A nanobody against a four helix bundle protein from Lentisphaerota

The surface covered by this nanobody lay along the helices of a four helix bundle protein from Lentisphaerota. It combined a largely hydrophobic patch of alanine, leucine, isoleucine and phenylalanine with a polar stretch bearing both acidic and basic side chains.

Target sequence: MARKFEEIPVWQKARELCRRIYSVTKQKPFCYDRGLVDQITRAAVSVLSNIAEGVERGSTAELLQFLFIAKGSAGEVRAQLYVAEDQNYITNKESEELRNAAQEISYQLSNWIKSLQTPDAPVGPRYNKEKSKSDKIYEENHHFWEEKARKDYEERIKEK

Starting nanobody sequence: QVQLQESGGGLVQPGGSLRLSCAASGDIDSRFPMGWYRQAPGHQRELVAVKVNERIEIYTESVKGRFTISRDNARKMVYLQMNSLKPEDTAVYYCNARHRYRRSPSDDRYEYWGQGTQVTVSS

Structure prediction before any mutation:
């Protein structure tokens, strides 16, 4: 069975974040700020789209590129949610929940990026469809990385 | 809407150096990645180096320590300094840029390519 990006937990979280962003941007008065709506929805779509493209590409270096782009887009969503909160388009509670979701995605992406930069990462070019050592390590440690990201996030929330 | 123009390719002896330049024109956001791919005969195009943003550079393993990517956002330029060149580096080198708008998995309109520049390292 080939691995699909739809089965990857961080992609699923990015999809849910995107759904929630579209939900809040349709509410009045948020929906009237066309500039902010355009920016935040594009950033939210960019998170899941870049994860998917990185998975579909055949090399570790390309996967890293797209994961870094996706992480940057998650940060943009988080920053733009502060703007939406400051304009009273969303409540402080809604803003905090959505920002925490974006931050969890960023943590999982960071952990994935770090795992791809281990000493057993691929050396030289990779042609198309062969799995790298990093892909195999990801598959073997998937649950561990997801659980660690969740725990790290929960610890950060407690410190606030 | 975005055009990329490479320059600086050529013939060089093993151990030599070349500097590739890529000029971007059009509406491209400086926060989004620009980089270099290469394609040798009989091989698929591969990522060489990408400047993801001001802080993050990614290199394929075979060029780490030898190649350096840099970017001049004011001039919309990206450079590839290639040192300690090997015959295995012989390829057509392509500049690549991604527009700041992200695509769905089925939409290719946010990626741009130059026409390529030949780098040949004589054995």
């Amino acid at each position: 069975m080939a691995r699909k990006f739809e089965e990857i937990p961080v992609w699923q979280k990015a999809r849910e974040l995107c759904r929630r962003i579209y939900s809040v941007t349709k509410q009045k008065p948020f929906c009237y700020d066309r500039g902010l709506v355009d920016q935040i929805t594009r950033a939210a779509v960019s998170v899941l789209s870049n994860i998917a493209e990185g998975v579909e590409r055949g090399s570790t270096a390309e996967l890293l590129q797209f994961l870094f782009i996706a992480k940057g887009s998650a940060g943009e969503v988080r920053a733009q949610l502060y703007v939406a909160e400051d304009q009273n388009y969303i409540t402080n509670k809604e803003s905090e929940e959505l920002r925490n979701a974006a931050q969890e995605i960023s943590y999982q992406l960071s952990n994935w990026i770090k795992s791809l930069q281990t000493p057993d990462a691929p050396v030289g070019p990779r042609y198309n469809k062969e799995k790298s050592k990093s892909d195999k390590i990801y598959e073997e440690n998937h649950h561990f990385w997801e659980e660690k990201a969740r725990k790290d996030y929960e610890e950060r929330i407690k410190e606030k | 809407q975005v055009q990329l123009q490479e320059s600086g390719g050529g013939l060089v002896q093993p151990g030599g150096s070349l500097r590739l330049s890529c000029a971007a024109s059009g509406d491209i956001d400086s926060r989004f990645p620009m980089g270099w791919y290469r394609q040798a005969p009989g091989h698929q195009r591969e990522l060489v180096a990408v400047k993801v943003n001001e802080r993050i550079e990614i290199y394929t393993e075979s060029v780490k320590g030898r190649f350096t990517i840099s970017r001049d956002n004011a001039r919309k330029m990206v450079y590839l300094q290639m040192n300690s060149l090997k015959p295995e580096d012989t390829a057509v080198y392509y500049c690549n840029a991604r527009h700041r708008y992200r695509r769905s998995p089925s939409d290719d309109r946010y990626e741009y390519w130059g026409q390529g520049t030949q780098v040949t390292v004589s054995s």

All structures and effects on binding were computed with a model, and none was measured. Residues are numbered sequentially along each chain, without an antibody numbering scheme. Each step made one or more swaps in the template, meaning the best design up to that point.

In the starting model, the binder's CDR2 residues V50, I56 and I58 together covered target A61, L64, Q65 and F68, with framework Y37 and L47 alongside at target E62. In CDR1, P33 rested on target I69 and R31 paired with target E76. From CDR3, R98 reached target E53 and F66, Y101 lay against target R42, and E111 paired with target R57.

Step 1. The swaps I58V, Y101L and S104N together left predicted binding about the same. In CDR2, the shorter V58 kept target A61, L64 and F68 but lost Q65. In CDR3, L101 touched target A43 as well as R42, while N104 gave up serine's glancing contact with target S49. The pose shifted, and binder R100 gained a backbone hydrogen bond to target S46 and a salt bridge to E76. Gains and losses may have balanced, and the starting design remained the template.

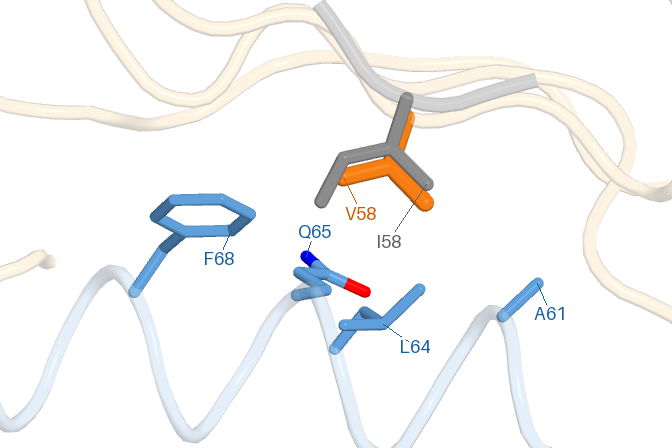
The I58V swap is shown with target A61, L64, Q65 and F68, with the old side chain gray, the new one orange and target residues blue. The close-ups each come from a single predicted structure, whose polar contacts are dashed; the description keeps to bonds found in a majority of the models.

Step 2. On its own, I56V was predicted to be harmless but brought no gain. Valine is one carbon shorter than isoleucine, yet this CDR2 residue still met target F68 in a shifted pose, suggesting that the extra carbon was dispensable. The swap was not kept.

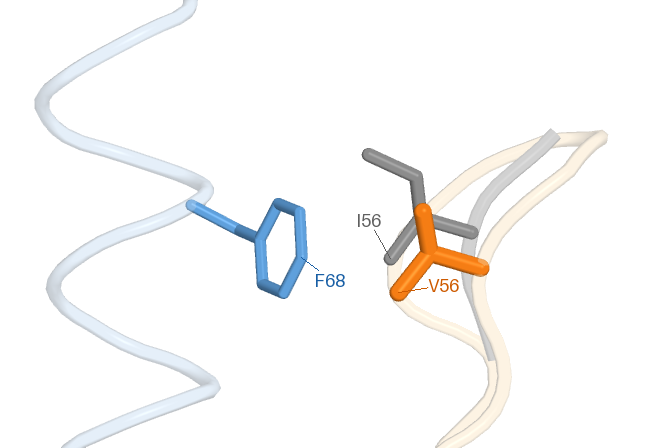
The I56V swap is shown beside target F68.

Step 3. With P33V, I56V and I58V combined, the design ranked higher and became the template. V33 in CDR1 sat on target I69 as proline had, V56 stayed on target F68, and V58 again lost only target Q65. As the binder moved, its R100 backbone hydrogen-bonded to target S46 and its R103 formed a salt bridge with target D38. Replacing a rigid proline may have let the loops settle differently, although P33V was not tested alone and the credit belonged to the combination.

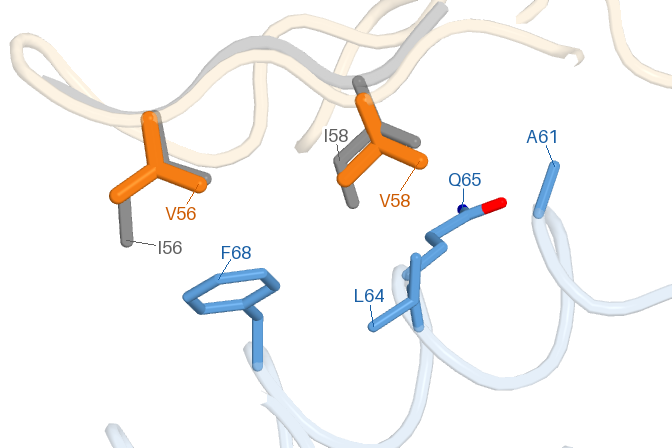
The I58V and I56V swaps are shown with target A61, L64, Q65 and F68.

Step 4. The swaps V33P, V50L and V58I made predicted binding far weaker, and all were dropped. The model could not place the binder reliably, so there were no new contacts to read. However, this sequence differed from that of step 2 only by V50L, which cast suspicion on the leucine. Valine at this CDR2 position had lain against target Q65, and a larger side chain may have crowded the helix.

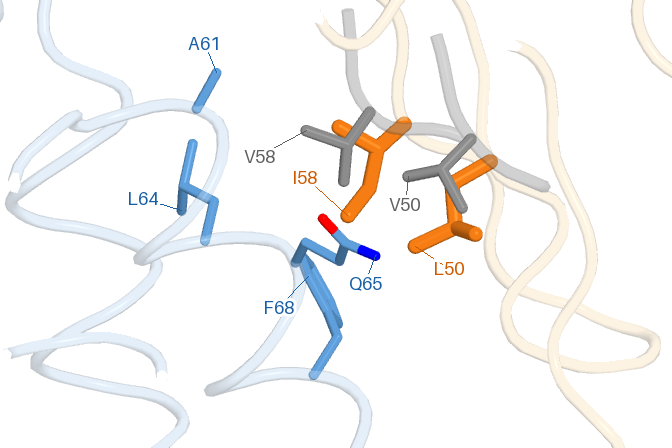
The V58I and V50L swaps are shown with target A61, L64, Q65 and F68.

Step 5. Y59F made no real difference to the ranking, so the template stood. The pose moved, but either ring at this CDR2 position only grazed target A61. The tyrosine hydroxyl therefore seemed to contribute little to the interface.

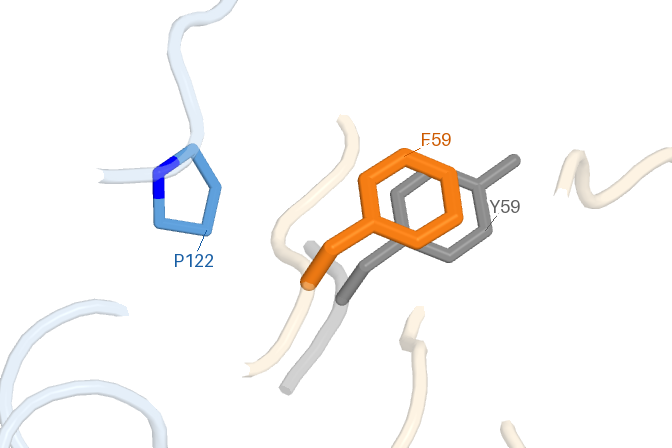
The Y59F swap is shown with target P122.

Step 6. Predicted affinity rose with R98L and Y110K, and both CDR3 swaps were carried forward. Binder R98 had leaned on target F66 while holding its positive charge near target R57. Leucine kept the contact with the aromatic ring and presumably relieved the repulsion. In the new pose, binder Y37 hydrogen-bonded to target R57 and pressed against E62, and the binder's R100 backbone bonded to target N50. Position 110 had no lasting target contact before or after, making R98L the likelier cause, though this step did not separate them.

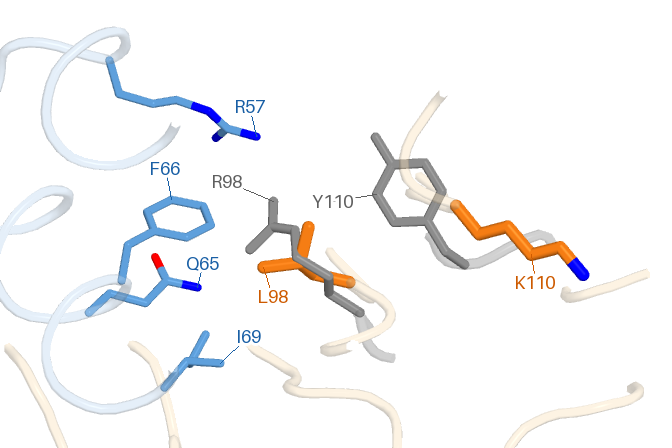
The R98L and Y110K swaps are shown with target R57, Q65, F66 and I69.

Step 7. V50G was predicted to improve binding and entered the template. Removing the side chain left position 50 only brushing target Q65, but the binder resettled so that its V33, L47 and V58 all met that glutamine. Valine had perhaps acted as a spacer that held its neighbours away. This reading also fitted step 4, where the variant with a bulkier leucine fared badly.

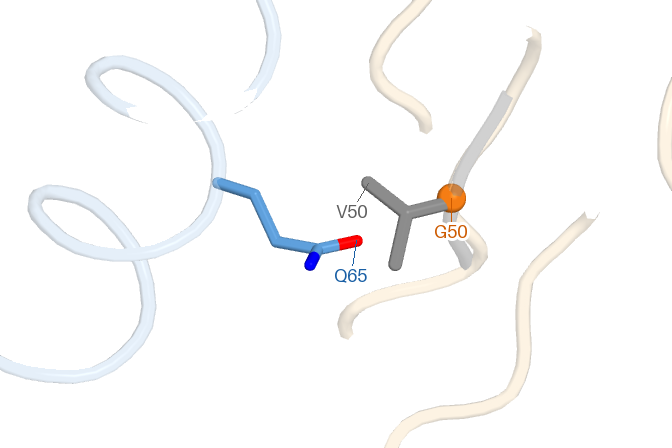
The V50G swap is shown beside target Q65.

Step 8. After F32Y, predicted affinity was essentially unchanged, and the swap was set aside. Neither aromatic residue at this CDR1 position engaged the target consistently, so the added hydroxyl had no evident partner there. A contact appeared elsewhere, between binder E61 and target V123, without apparent benefit.

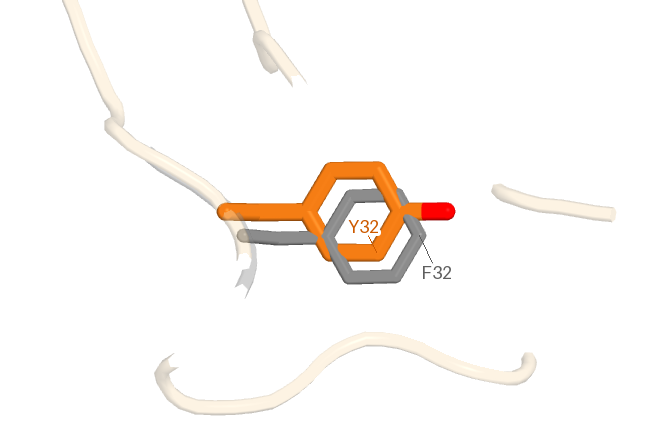
The F32Y swap is shown with no target residue near enough to draw.

Step 9. R31S was predicted to be harmless, with no advantage, and the template kept its arginine. Although this CDR1 residue had begun paired with target E76, it now sat near the like-charged target R42. Serine removed that pairing in a shifted pose but formed no stable contact of its own. The repulsion may have been mild, as it often is when water can screen the charges.

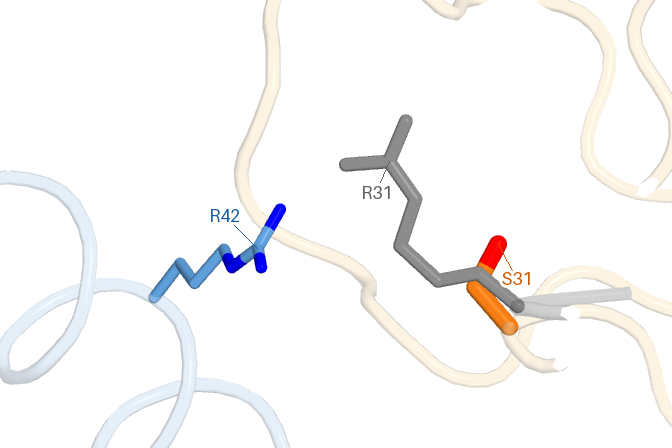
The R31S swap is shown beside target R42.

Step 10. The reversal L98R was predicted to impair binding severely, so leucine stayed. Arginine still touched target F66 and even made a salt bridge with target E53, but it again approached target R57. As the pose changed, binder Y37 lost its hydrogen bond to that R57, and binder V58 came away from target A61. Because K110 remained in place, this step isolated the value of L98. A salt bridge apparently could not repay the cost of setting a charge between an aromatic ring and another arginine.

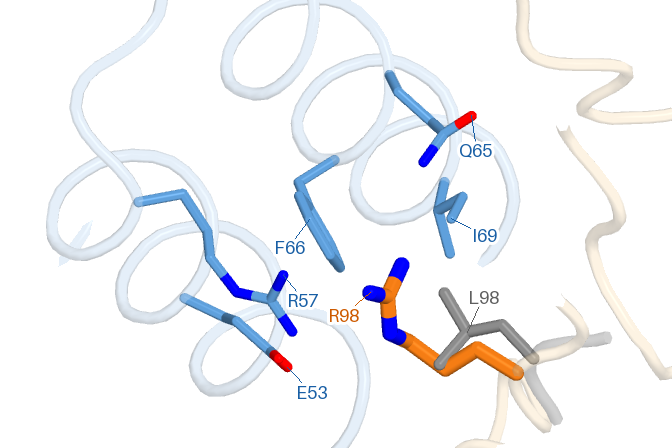
The L98R swap is shown with target E53, R57, Q65, F66 and I69.

Step 11. The design carrying R100Y and R103K in CDR3 ranked far lower and was discarded. Binder R100 had made backbone hydrogen bonds to target S46 and N50, whereas tyrosine lay on target I69 instead. K103 exchanged arginine's salt bridge with target D38 and its packing against R42 for a backbone hydrogen bond to R42. The loop had probably lost its polar anchoring, though either swap could have been responsible. Even backbone bonds can depend on side chains, which influence where a loop lies.

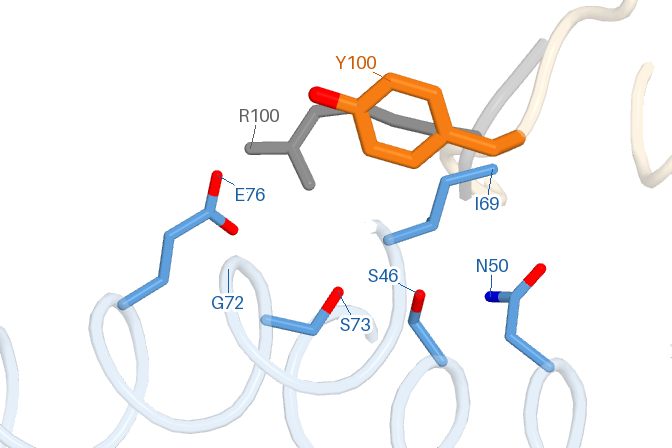
The R100Y swap is shown with target S46, N50, I69, G72, S73 and E76.

Step 12. V58I left predicted binding where it was, and valine was retained. Both residues covered target A61, L64, Q65 and F68. This patch seemed to accept either branched hydrophobic side chain, with the extra carbon reaching nothing new.

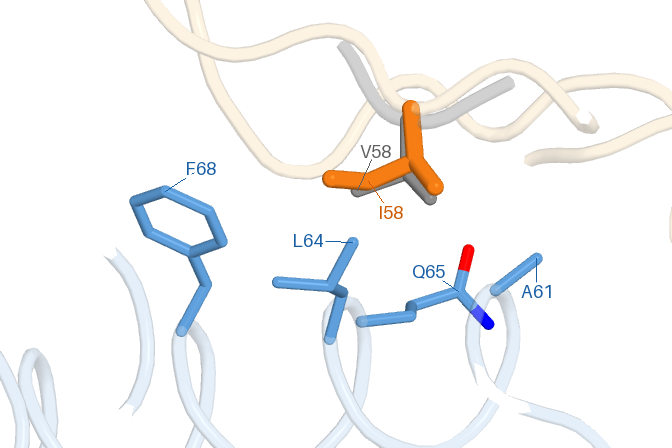
The V58I swap is shown with target A61, L64, Q65 and F68.

Step 13. With R109G, the design ranked about level with the template and did not replace it. This CDR3 position held no persistent target contact in either form. The accompanying shift drew binder E111 away from the like-charged target E53, but that relief appeared to matter little.

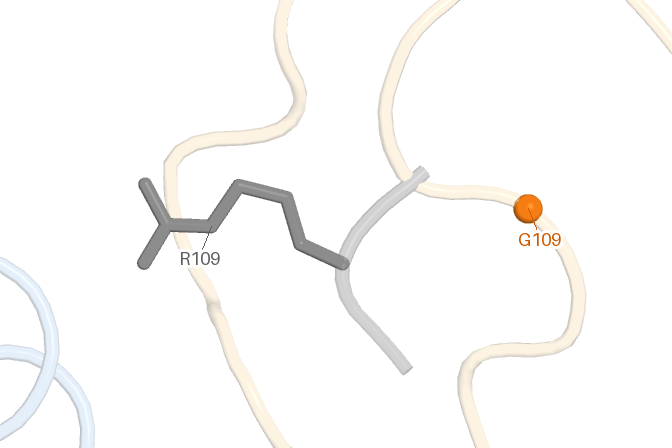
The R109G swap is shown with the old binder laid onto the new pose and no target residue near enough to draw.

Step 14. P105K was predicted to be helpful and joined the template. Neither proline nor lysine made a stable contact with the target, so direct contacts did not explain the gain. Nearby in CDR3, binder R102 left target E53 to form a salt bridge with D38 and lie against R42, while binder R103 stopped packing on that arginine. Removing proline's backbone constraint may have allowed a more favorable loop shape, although the added charge could also have played a part.

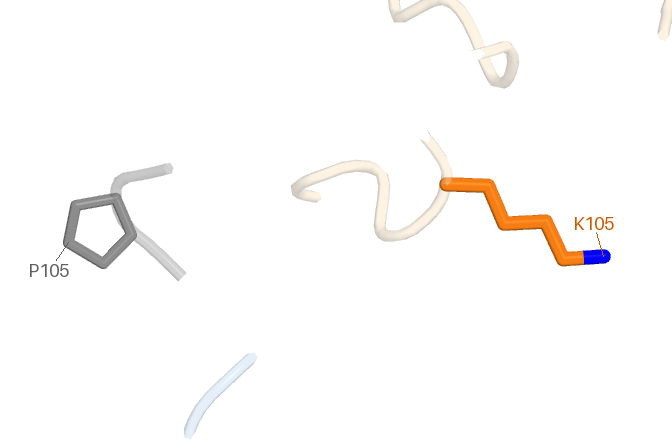
The P105K swap is shown with the old binder laid onto the new pose and no target residue near enough to draw.

Step 15. With Y59R, Y101P and R102Q, predicted affinity fell steeply, and none was kept. R59 lost a marginal contact with target A61. Binder Y101 had lain across target R42, S46 and E76 and hydrogen-bonded to E76, whereas proline merely skimmed S46 and N50. Neutral Q102 lost the salt bridge to target D38 and scarcely reached R42. The binder's R100 backbone also let go of target S46 and N50. Disruption of CDR3 was the likely cause, but no single swap could be blamed.

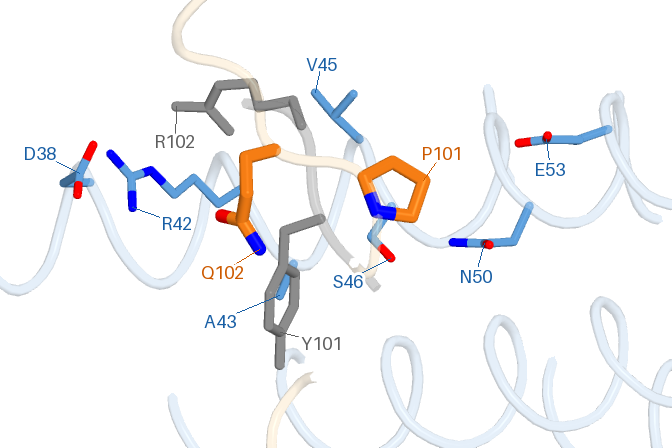
The Y101P and R102Q swaps are shown with target D38, R42, A43, V45, S46, N50 and E53.

The best design was the template from step 14, which ranked far higher than the start. It carried P33V, V50G, I56V, I58V, R98L, P105K and Y110K.

Final nanobody sequence: QVQLQESGGGLVQPGGSLRLSCAASGDIDSRFVMGWYRQAPGHQRELVAGKVNERVEVYTESVKGRFTISRDNARKMVYLQMNSLKPEDTAVYYCNALHRYRRSKSDDRKEYWGQGTQVTVSS

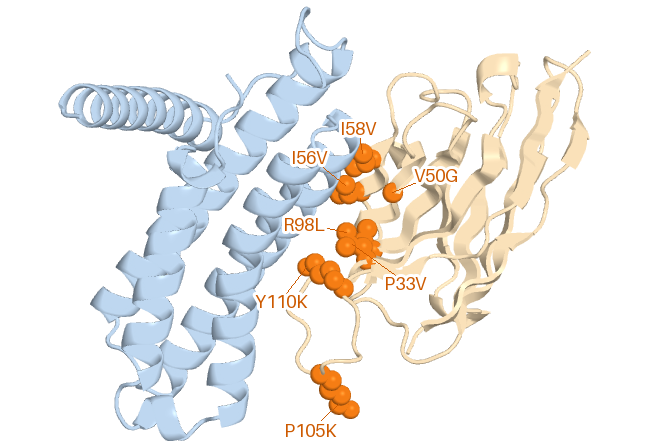
The whole final complex is shown with the target pale blue, the binder pale orange and the side chains that differ from the start as orange spheres.

On the target's hydrophobic patch, the predictions favored modest nonpolar side chains: binder V33 on target Q65 and I69, V52 and V56 on F68, and V58 across L64, Q65 and F68. Isoleucine served about equally well at 56 and 58. Glycine was preferred at binder position 50, apparently letting its neighbours close around target Q65. Leucine at 98 suited target F66, while framework Y37 hydrogen-bonded to target R57 and E62, L47 covered target A61, E62 and Q65, and binder E111 paired with R57.

On the polar stretch, the predictions favored a CDR3 that offered the R100 backbone to target S46 and N50, the Y101 ring and hydroxyl to the surface around target R42 and E76, and the positive R102 to target D38. Lysine was preferred over proline at 105, while the swaps tried alone at 31, 32, 59 and 109 mattered little. The models argued against bulk at binder position 50, arginine at 98 beside target R57, and combined swaps that stripped the polar contacts from binder positions 100 to 103.